# Designing a minibinder against a bacterial Fur family regulator

A phenylalanine projects from a β-strand of the target, a bacterial Fur family transcriptional regulator, and a 70-residue minibinder lays its own second strand alongside. None of these binders has been made or assayed, so all structures and binding effects are predictions.

Target sequence: MQREPDFTQLKIRQMEERCRESGLAITVQRRVIIEALSERSDHPSADQLYEAVRGRLRGISRTTVYRVLETLVGIGVVQKISNPEAKARFDADTVRHHHLYCSRCQKIQDLSDPALDTIVLPTAGLGGFAITDFSINFSGLCPACRSFQSP

Starting binder: SFEIVIAVDLAEAPKSAQELAKKGREILKSRPGDEVKLSITLKLDEPGKITPEALNEILRGIAEALAARS

A model of the two together, with the target as the first chain:
Amino acid sequence: MQREPDFTQLKIRQMEERCRESGLAITVQRRVIIEALSERSDHPSADQLYEAVRGRLRGISRTTVYRVLETLVGIGVVQKISNPEAKARFDADTVRHHHLYCSRCQKIQDLSDPALDTIVLPTAGLGGFAITDFSINFSGLCPACRSFQSP
Amino acid sequence: SFEIVIAVDLAEAPKSAQELAKKGREILKSRPGDEVKLSITLKLDEPGKITPEALNEILRGIAEALAARS
Repeated sequence: MQREPDFTQLKIRQMEERCRESGLAITVQRRVIIEALSERSDHPSADQLYEAVRGRLRGISRTTVYRVLETLVGIGVVQKISNPEAKARFDADTVRHHHLYCSRCQKIQDLSDPALDTIVLPTAGLGGFAITDFSINFSGLCPACRSFQSP
Repeated sequence: SFEIVIAVDLAEAPKSAQELAKKGREILKSRPGDEVKLSITLKLDEPGKITPEALNEILRGIAEALAARS
């Protein structure tokens, strides 16, 4: 799905505001990482994002990239996409909730299906906590991987 | 927020889960018999566990929502 104009700049400003609200420094590392993530729609893993930013951030460690991502998820600027059978992926677009995962090429597609947005969640059987959101993830072979055989 | 990630075994699930598998194959444009897996991430306001009964309610709700589109 194509991103709106100026999306990256909006995310940078959002990150700055959320950092101020949370008492966190606005660092070059946080700015470069949210910028790099916001320019993409391919849902990179932390390792993939590290490789993408290491040329822009002299000497940055993999551990620092992981920690910055954890911080940005914690303040609601980045969405973490969890799959039990794969490494976590990340998306700067925090409004997406559902995903299709290809088990061969490991690409993630955003799933937009109005029926999934009308699901009513239970309020009983939860032991006093509330479900505040949910996401559904389907895994299988995408059409390209299913119909495109190895040469 | 806190997250629970639940892998759903569609091969051994109740009828409502079979409707979810059918929907997943349609979305992925899979062939009959292709394997499709489902997982659900639930975000909670506090750390917690979900009972099997509540999980079944969630699965039924998803299946009913998807079936209502037919």

That phenylalanine is target Phe138. Binder residues 37 to 43 pair with the target backbone from Ser139 to Thr132, while the binder's first helix covers target Leu100 and Leu111 and its second meets Ile119 and Ile131. Throughout, residues numbered above 70 are the target's and the rest are the binder's. Each trial modifies the running best, initially the starting binder, and its substitutions carry forward only if predicted binding improves.

## Trial 1: Arg31Ile/Lys37Glu/Leu42Tyr

Arg31Ile/Lys37Glu/Leu42Tyr leaves predicted binding about the same. Ile31 removes a positive charge beside target Arg146, and Tyr42 reaches Leu121 as well as Ile131, but Glu37 gives up the salt bridge to Glu85. These gains and losses may offset each other.

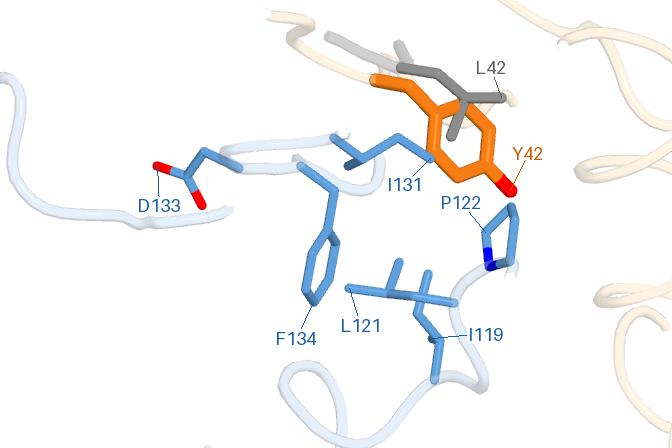
Leu42Tyr, with the old side chain gray, the new one orange, and target residues including Leu121, Ile131 and Phe134 blue. Throughout, dashed lines are the polar contacts of just the one model drawn; the text counts only contacts that most of the models share.

## Trial 2: Lys29Asp/Lys37Glu/Leu44Phe

Lys29Asp/Lys37Glu/Leu44Phe is predicted to impair binding. Asp29 gains a salt bridge to target Arg146, while Glu37 loses the one to Glu85. Phe44 touches Phe129 and Ile131 as leucine does, but neighbouring Asp45 loses its hydrogen bonds to Ala130, suggesting that the larger ring displaces this binder loop.

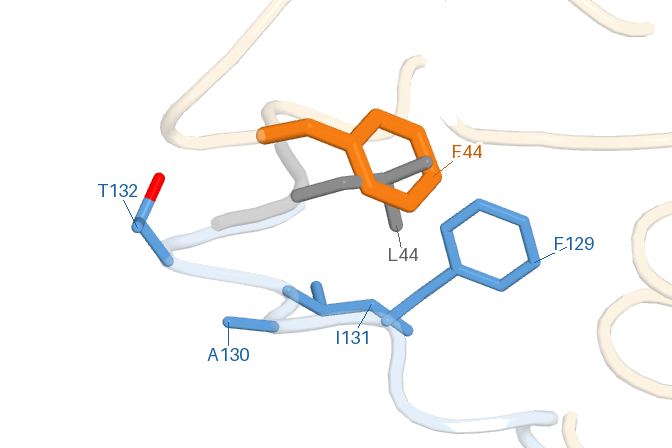
Leu44Phe beside target Phe129, Ala130, Ile131 and Thr132.

## Trial 3: Lys37Ser/Asp45Leu/Ala65Tyr

Predicted binding is impaired by Lys37Ser/Asp45Leu/Ala65Tyr. Ser37 keeps the strand pairing but has no charge to offer target Glu85. Leu45 rests on Thr132, abandoning aspartate's hydrogen bonds to Ala130, and Tyr65 loses the contact alanine makes with Ile119. Any of these losses could contribute.

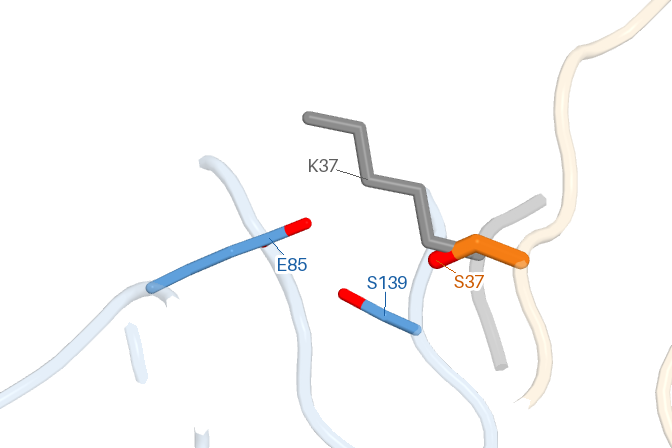
Lys37Ser near target Glu85 and Ser139.

## Trial 4: Ala7Phe/Leu38Ala/Thr41His

With Ala7Phe/Leu38Ala/Thr41His, modelled binding is essentially unchanged. Phe7, on the binder's first strand, settles against target Pro84 as Val5 leaves it. Ala38 still touches Phe138, and His41 retains the backbone bond to Ser135, which needs no particular side chain.

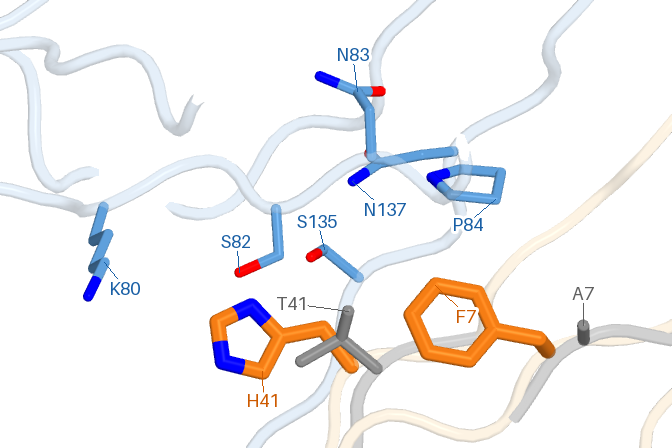
Thr41His and Ala7Phe with target Pro84, Ser135 and Asn137.

## Trial 5: Leu28Phe/Ser30Ala/Glu46Lys

Leu28Phe/Ser30Ala/Glu46Lys is predicted to improve binding and becomes the running best. At the end of the first helix, Phe28 keeps leucine's contact with target Leu100 and spreads across Phe138 to Cys142. Lys46 now lies against Phe129, binder Val36 meets Phe138, and position 30 still only grazes Arg146. Broader packing plausibly explains the gain, though no substitution is tested alone.

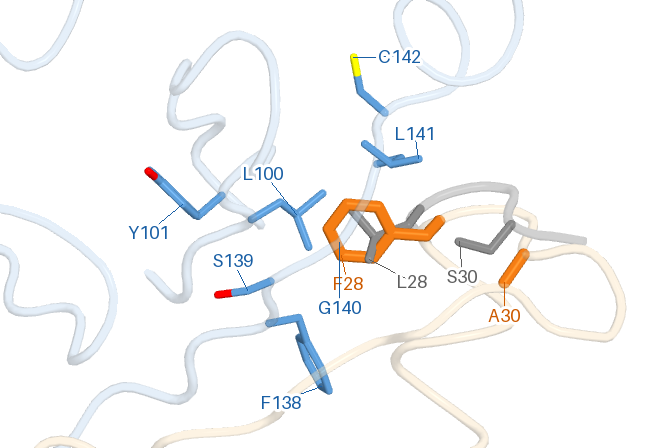
Leu28Phe and Ser30Ala with target Leu100, Tyr101 and Phe138 to Cys142.

## Trial 6: Lys29Asp/Asp34Pro/Leu38Gln

Lys29Asp/Asp34Pro/Leu38Gln greatly impairs predicted binding. The binder loop loses both the backbone hydrogen bond from position 29 and the salt bridge from Asp34 to target Arg146. Gln38 puts a polar amide against Phe138, and Val36 leaves that ring. Both the loop's attachment and the hydrophobic packing probably suffer.

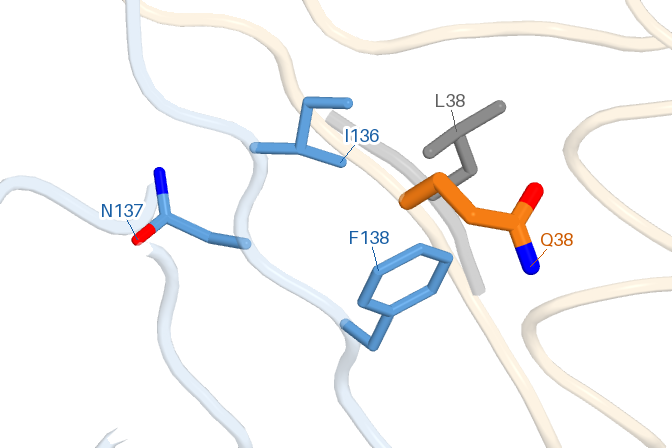
Leu38Gln beside target Ile136, Asn137 and Phe138.

## Trial 7: Ile27Leu/Phe28Leu/Lys46Glu

Ile27Leu/Phe28Leu/Lys46Glu makes little difference to computed binding. Leu28 packs only against target Leu100 and Gly140, and Glu46 draws back from Phe129, but Leu27 adds Phe138 to its contacts. That may compensate for the two reversions, and phenylalanine at 28 appears dispensable in this combination.

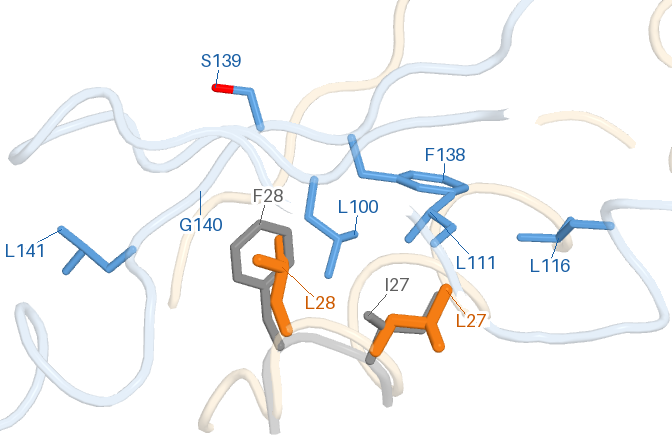
Phe28Leu and Ile27Leu among target Leu100, Leu111, Phe138 and Gly140.

## Trial 8: Ile27Arg/Lys49Asp/Ile62Leu

Predicted binding holds steady with Ile27Arg/Lys49Asp/Ile62Leu. Arg27 still covers target Leu100 and Leu111, presumably using its aliphatic stem, and position 49 stays at the fringe of Phe129. On the second helix, Leu62 keeps isoleucine's hydrophobic partners and adds Phe134, without evident benefit.

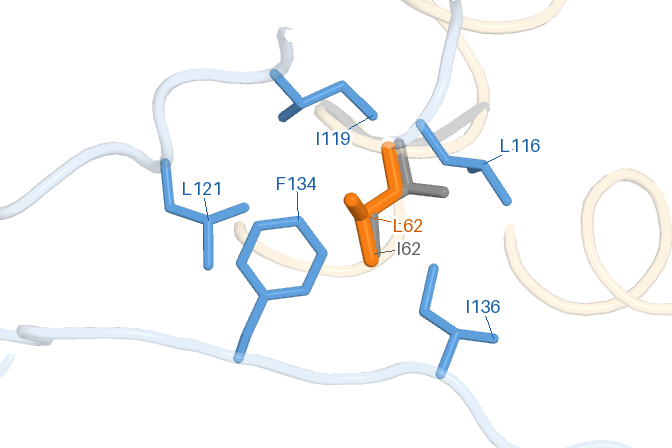
Ile62Leu facing target Ile119, Leu121, Phe134 and Ile136.

## Trial 9: Lys23Phe/Leu44Trp/Arg69Trp

Lys23Phe/Leu44Trp/Arg69Trp is expected to impair binding. Phe23 replaces a salt bridge to target Asp113 with packing, and Trp69 gains a hydrogen bond to the Ala115 backbone. Trp44 keeps Phe129 but loses Ile131, as does binder Leu42, so the indole may be too bulky to sit where leucine does.

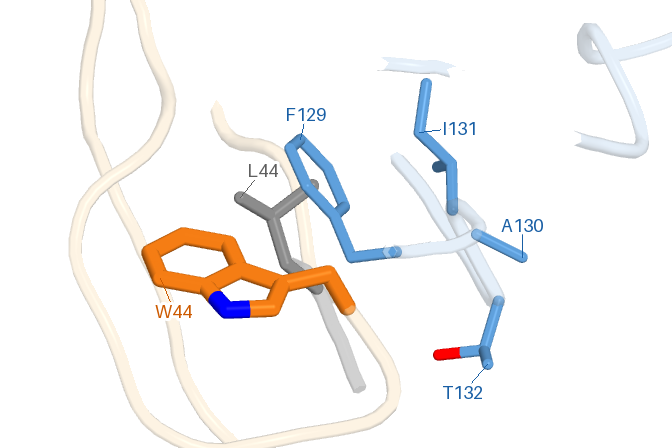
Leu44Trp alongside target Phe129 to Thr132.

## Trial 10: Val36Ser/Leu42Phe/Arg69Gly

Val36Ser/Leu42Phe/Arg69Gly impairs modelled binding. Small, polar Ser36 loses valine's contact with target Phe138, and Gly69 gives up packing against Pro114 and Ala115. Phe42 reaches Leu121 and Phe134, although binder Ile58 loses Ile131. The added aromatic contacts apparently fail to cover the losses.

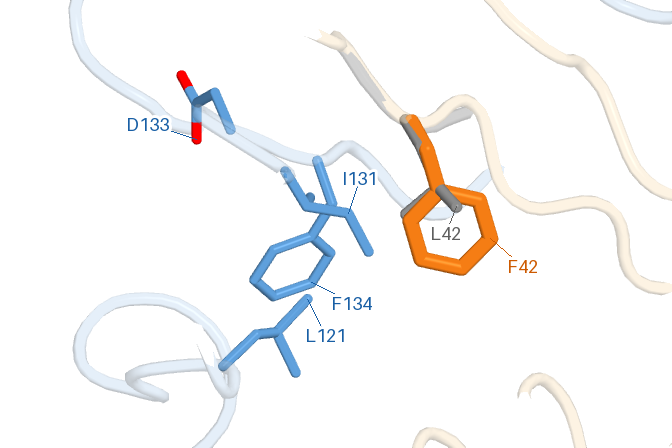
Leu42Phe with target Leu121, Ile131, Asp133 and Phe134.

## Trial 11: Phe28Val/Leu44Asp/Lys46Tyr

Phe28Val/Leu44Asp/Lys46Tyr is predicted to impair binding severely. The binder cannot be placed reliably on the target, so its new contacts are unknown. Judging from the old ones, Val28 would cover less surface around Leu100, and Asp44 would bring a charge against hydrophobic Phe129 and Ile131.

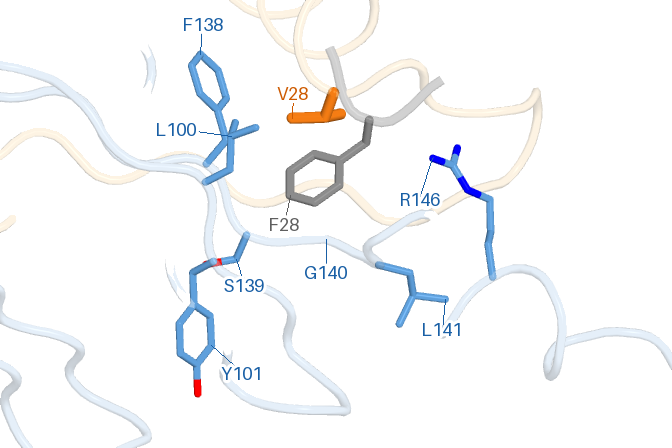
Phe28Val with target Leu100, Phe138, Gly140 and Arg146.

## Trial 12: Phe28Lys/Arg31Asn/Leu42Ile

Phe28Lys/Arg31Asn/Leu42Ile sharply impairs computed binding. Asn31 and Ile42 still touch target Arg146 and Ile131 respectively, but Lys28 finds no stable partner and binder Ile27 slips off Leu111. The likeliest cause is the exchange of a broadly packed ring for a charged chain that prefers water.

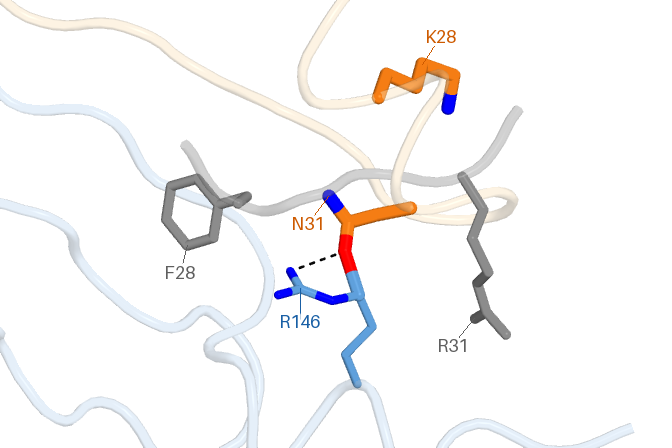
Phe28Lys and Arg31Asn with target Arg146, the old binder superimposed on the new pose.

## Trial 13: Arg31Gln/Lys37Val/Asp45Arg

With Arg31Gln/Lys37Val/Asp45Arg, predicted binding is heavily impaired. Gln31 leaves target Arg146, and Val37 cannot form a salt bridge with Glu85. Arg45 keeps the backbone pairing with Ala130 but loses aspartate's side-chain hydrogen bond and its packing against Phe129. Loosening both ends of the binder strand together may explain the size of the effect.

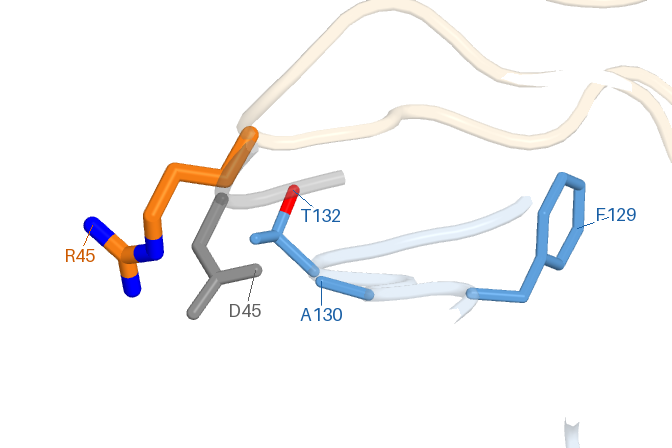
Asp45Arg near target Phe129, Ala130 and Thr132.

## Trial 14: Arg31Tyr/Gly48Ala/Arg69Tyr

Arg31Tyr/Gly48Ala/Arg69Tyr is predicted to be roughly neutral. The tyrosines take over the arginines' packing, Tyr31 against target Arg146 and Tyr69 against Pro114 and Ala115, while Ala48 meets Phe129. As in trial 1, removing the like charge near Arg146 comes with no net gain.

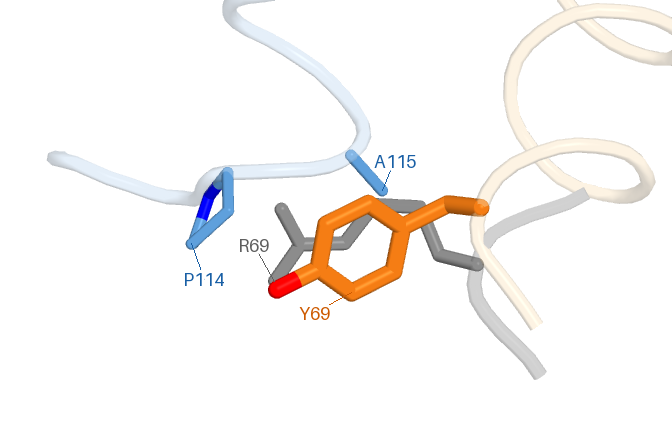
Arg69Tyr beside target Pro114 and Ala115.

## Trial 15: Ile27Leu/Lys37Arg/Arg69Ser

Ile27Leu/Lys37Arg/Arg69Ser improves predicted binding, and all three substitutions enter the running best. Leu27 again reaches target Phe138. Arg37 preserves the Glu85 salt bridge and the backbone bond to Ser139 while also packing against both residues. Together these seem to outweigh Ser69's retreat from Pro114 and Ala115 and the loss of binder Lys23's salt bridge to Asp113.

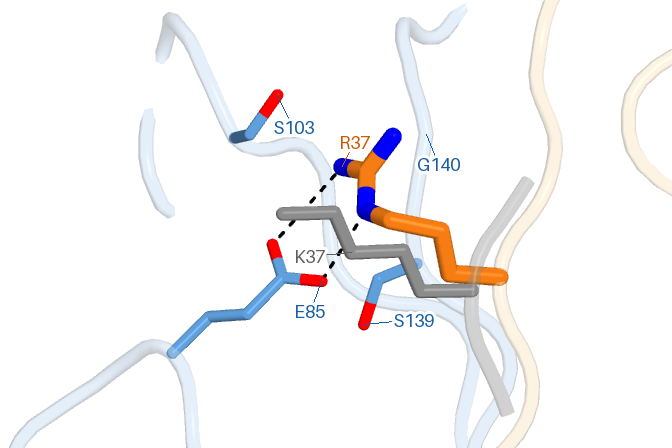
Lys37Arg with target Glu85, Ser103, Ser139 and Gly140.

## Trial 16: Leu27Met/Ser39Pro/Asp45Asn

Leu27Met/Ser39Pro/Asp45Asn is expected to impair binding greatly. Met27 loses target Leu100, whereas Asn45 preserves aspartate's contacts. Pro39 retains a backbone bond to Asn137 but loses serine's side-chain bond. Proline also lacks an amide hydrogen and fits poorly in mid-strand, making it the main suspect.

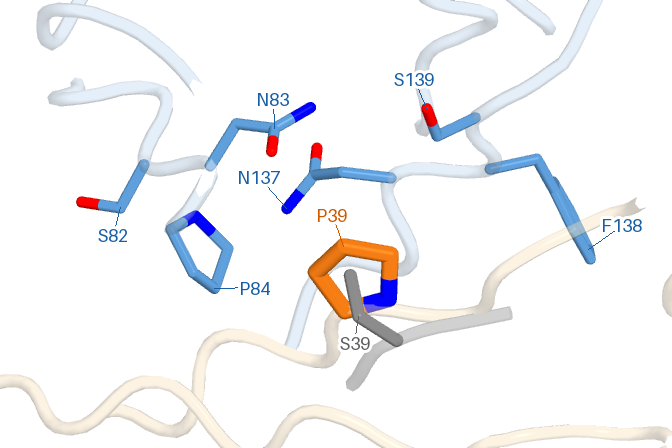
Ser39Pro near target Pro84, Asn137 and Phe138.

## Trial 17: Phe28Leu/Lys29Met/Leu44Phe

Modelled binding is impaired by Phe28Leu/Lys29Met/Leu44Phe. Packing at position 28 shrinks to target Leu100 and Gly140, and Leu27 loses Phe138, the contact that may have compensated in trial 7. Met29 adds Pro143. Phe44 keeps leucine's partners, so its contacts do not reveal whether it contributes.

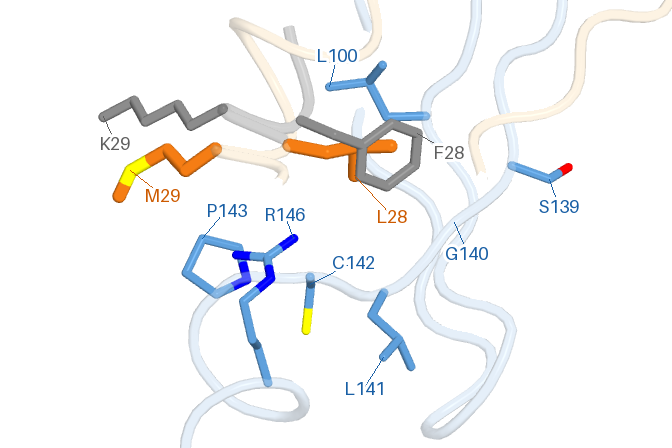
Phe28Leu and Lys29Met with target Leu100, Gly140, Pro143 and Arg146.

## The final design

The overall best comes from trial 15 and carries Ile27Leu/Leu28Phe/Ser30Ala/Lys37Arg/Glu46Lys/Arg69Ser. Its predicted binding is far better than the starting binder's.

Final sequence: SFEIVIAVDLAEAPKSAQELAKKGRELFKARPGDEVRLSITLKLDKPGKITPEALNEILRGIAEALAASS

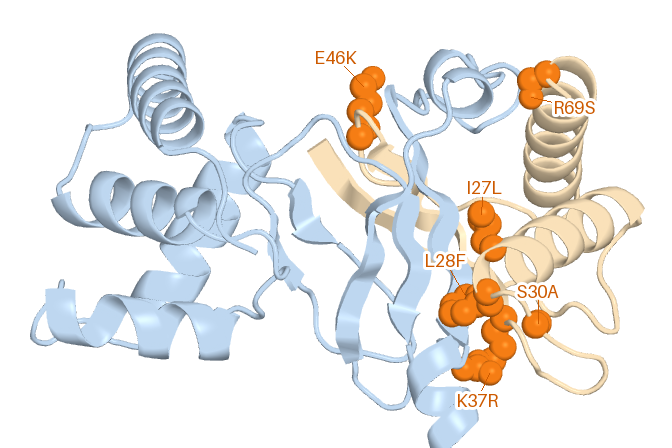
The final complex, with the target pale blue, the binder pale orange and side chains that differ from the start as orange spheres.

## What this target wants from a binder

The predictions favor a binder strand paired with target Thr132 to Ser139 and secured at both ends. At one end, position 37 suits a positive side chain facing Glu85, arginine in the best design. At the other, Leu44 fits Phe129 and Ile131, and position 45 suits a short polar residue such as aspartate that hydrogen-bonds to Ala130. Between them, Ser39 bonds to Asn137.

They also favor hydrophobic cover over target Leu100, Leu111 and Phe138, supplied by binder Leu27, Phe28, Val36 and Leu38, with Asp34 and the backbone of residues 28 and 29 holding Arg146. Positions 31 and 69 accept varied side chains.

Because substitutions come in groups, individual warnings are inferences. The predictions argue against proline within the paired strand, lysine or valine at 28, polar residues at 36 or 38, aromatic or acidic residues at 44, and leucine or arginine at 45.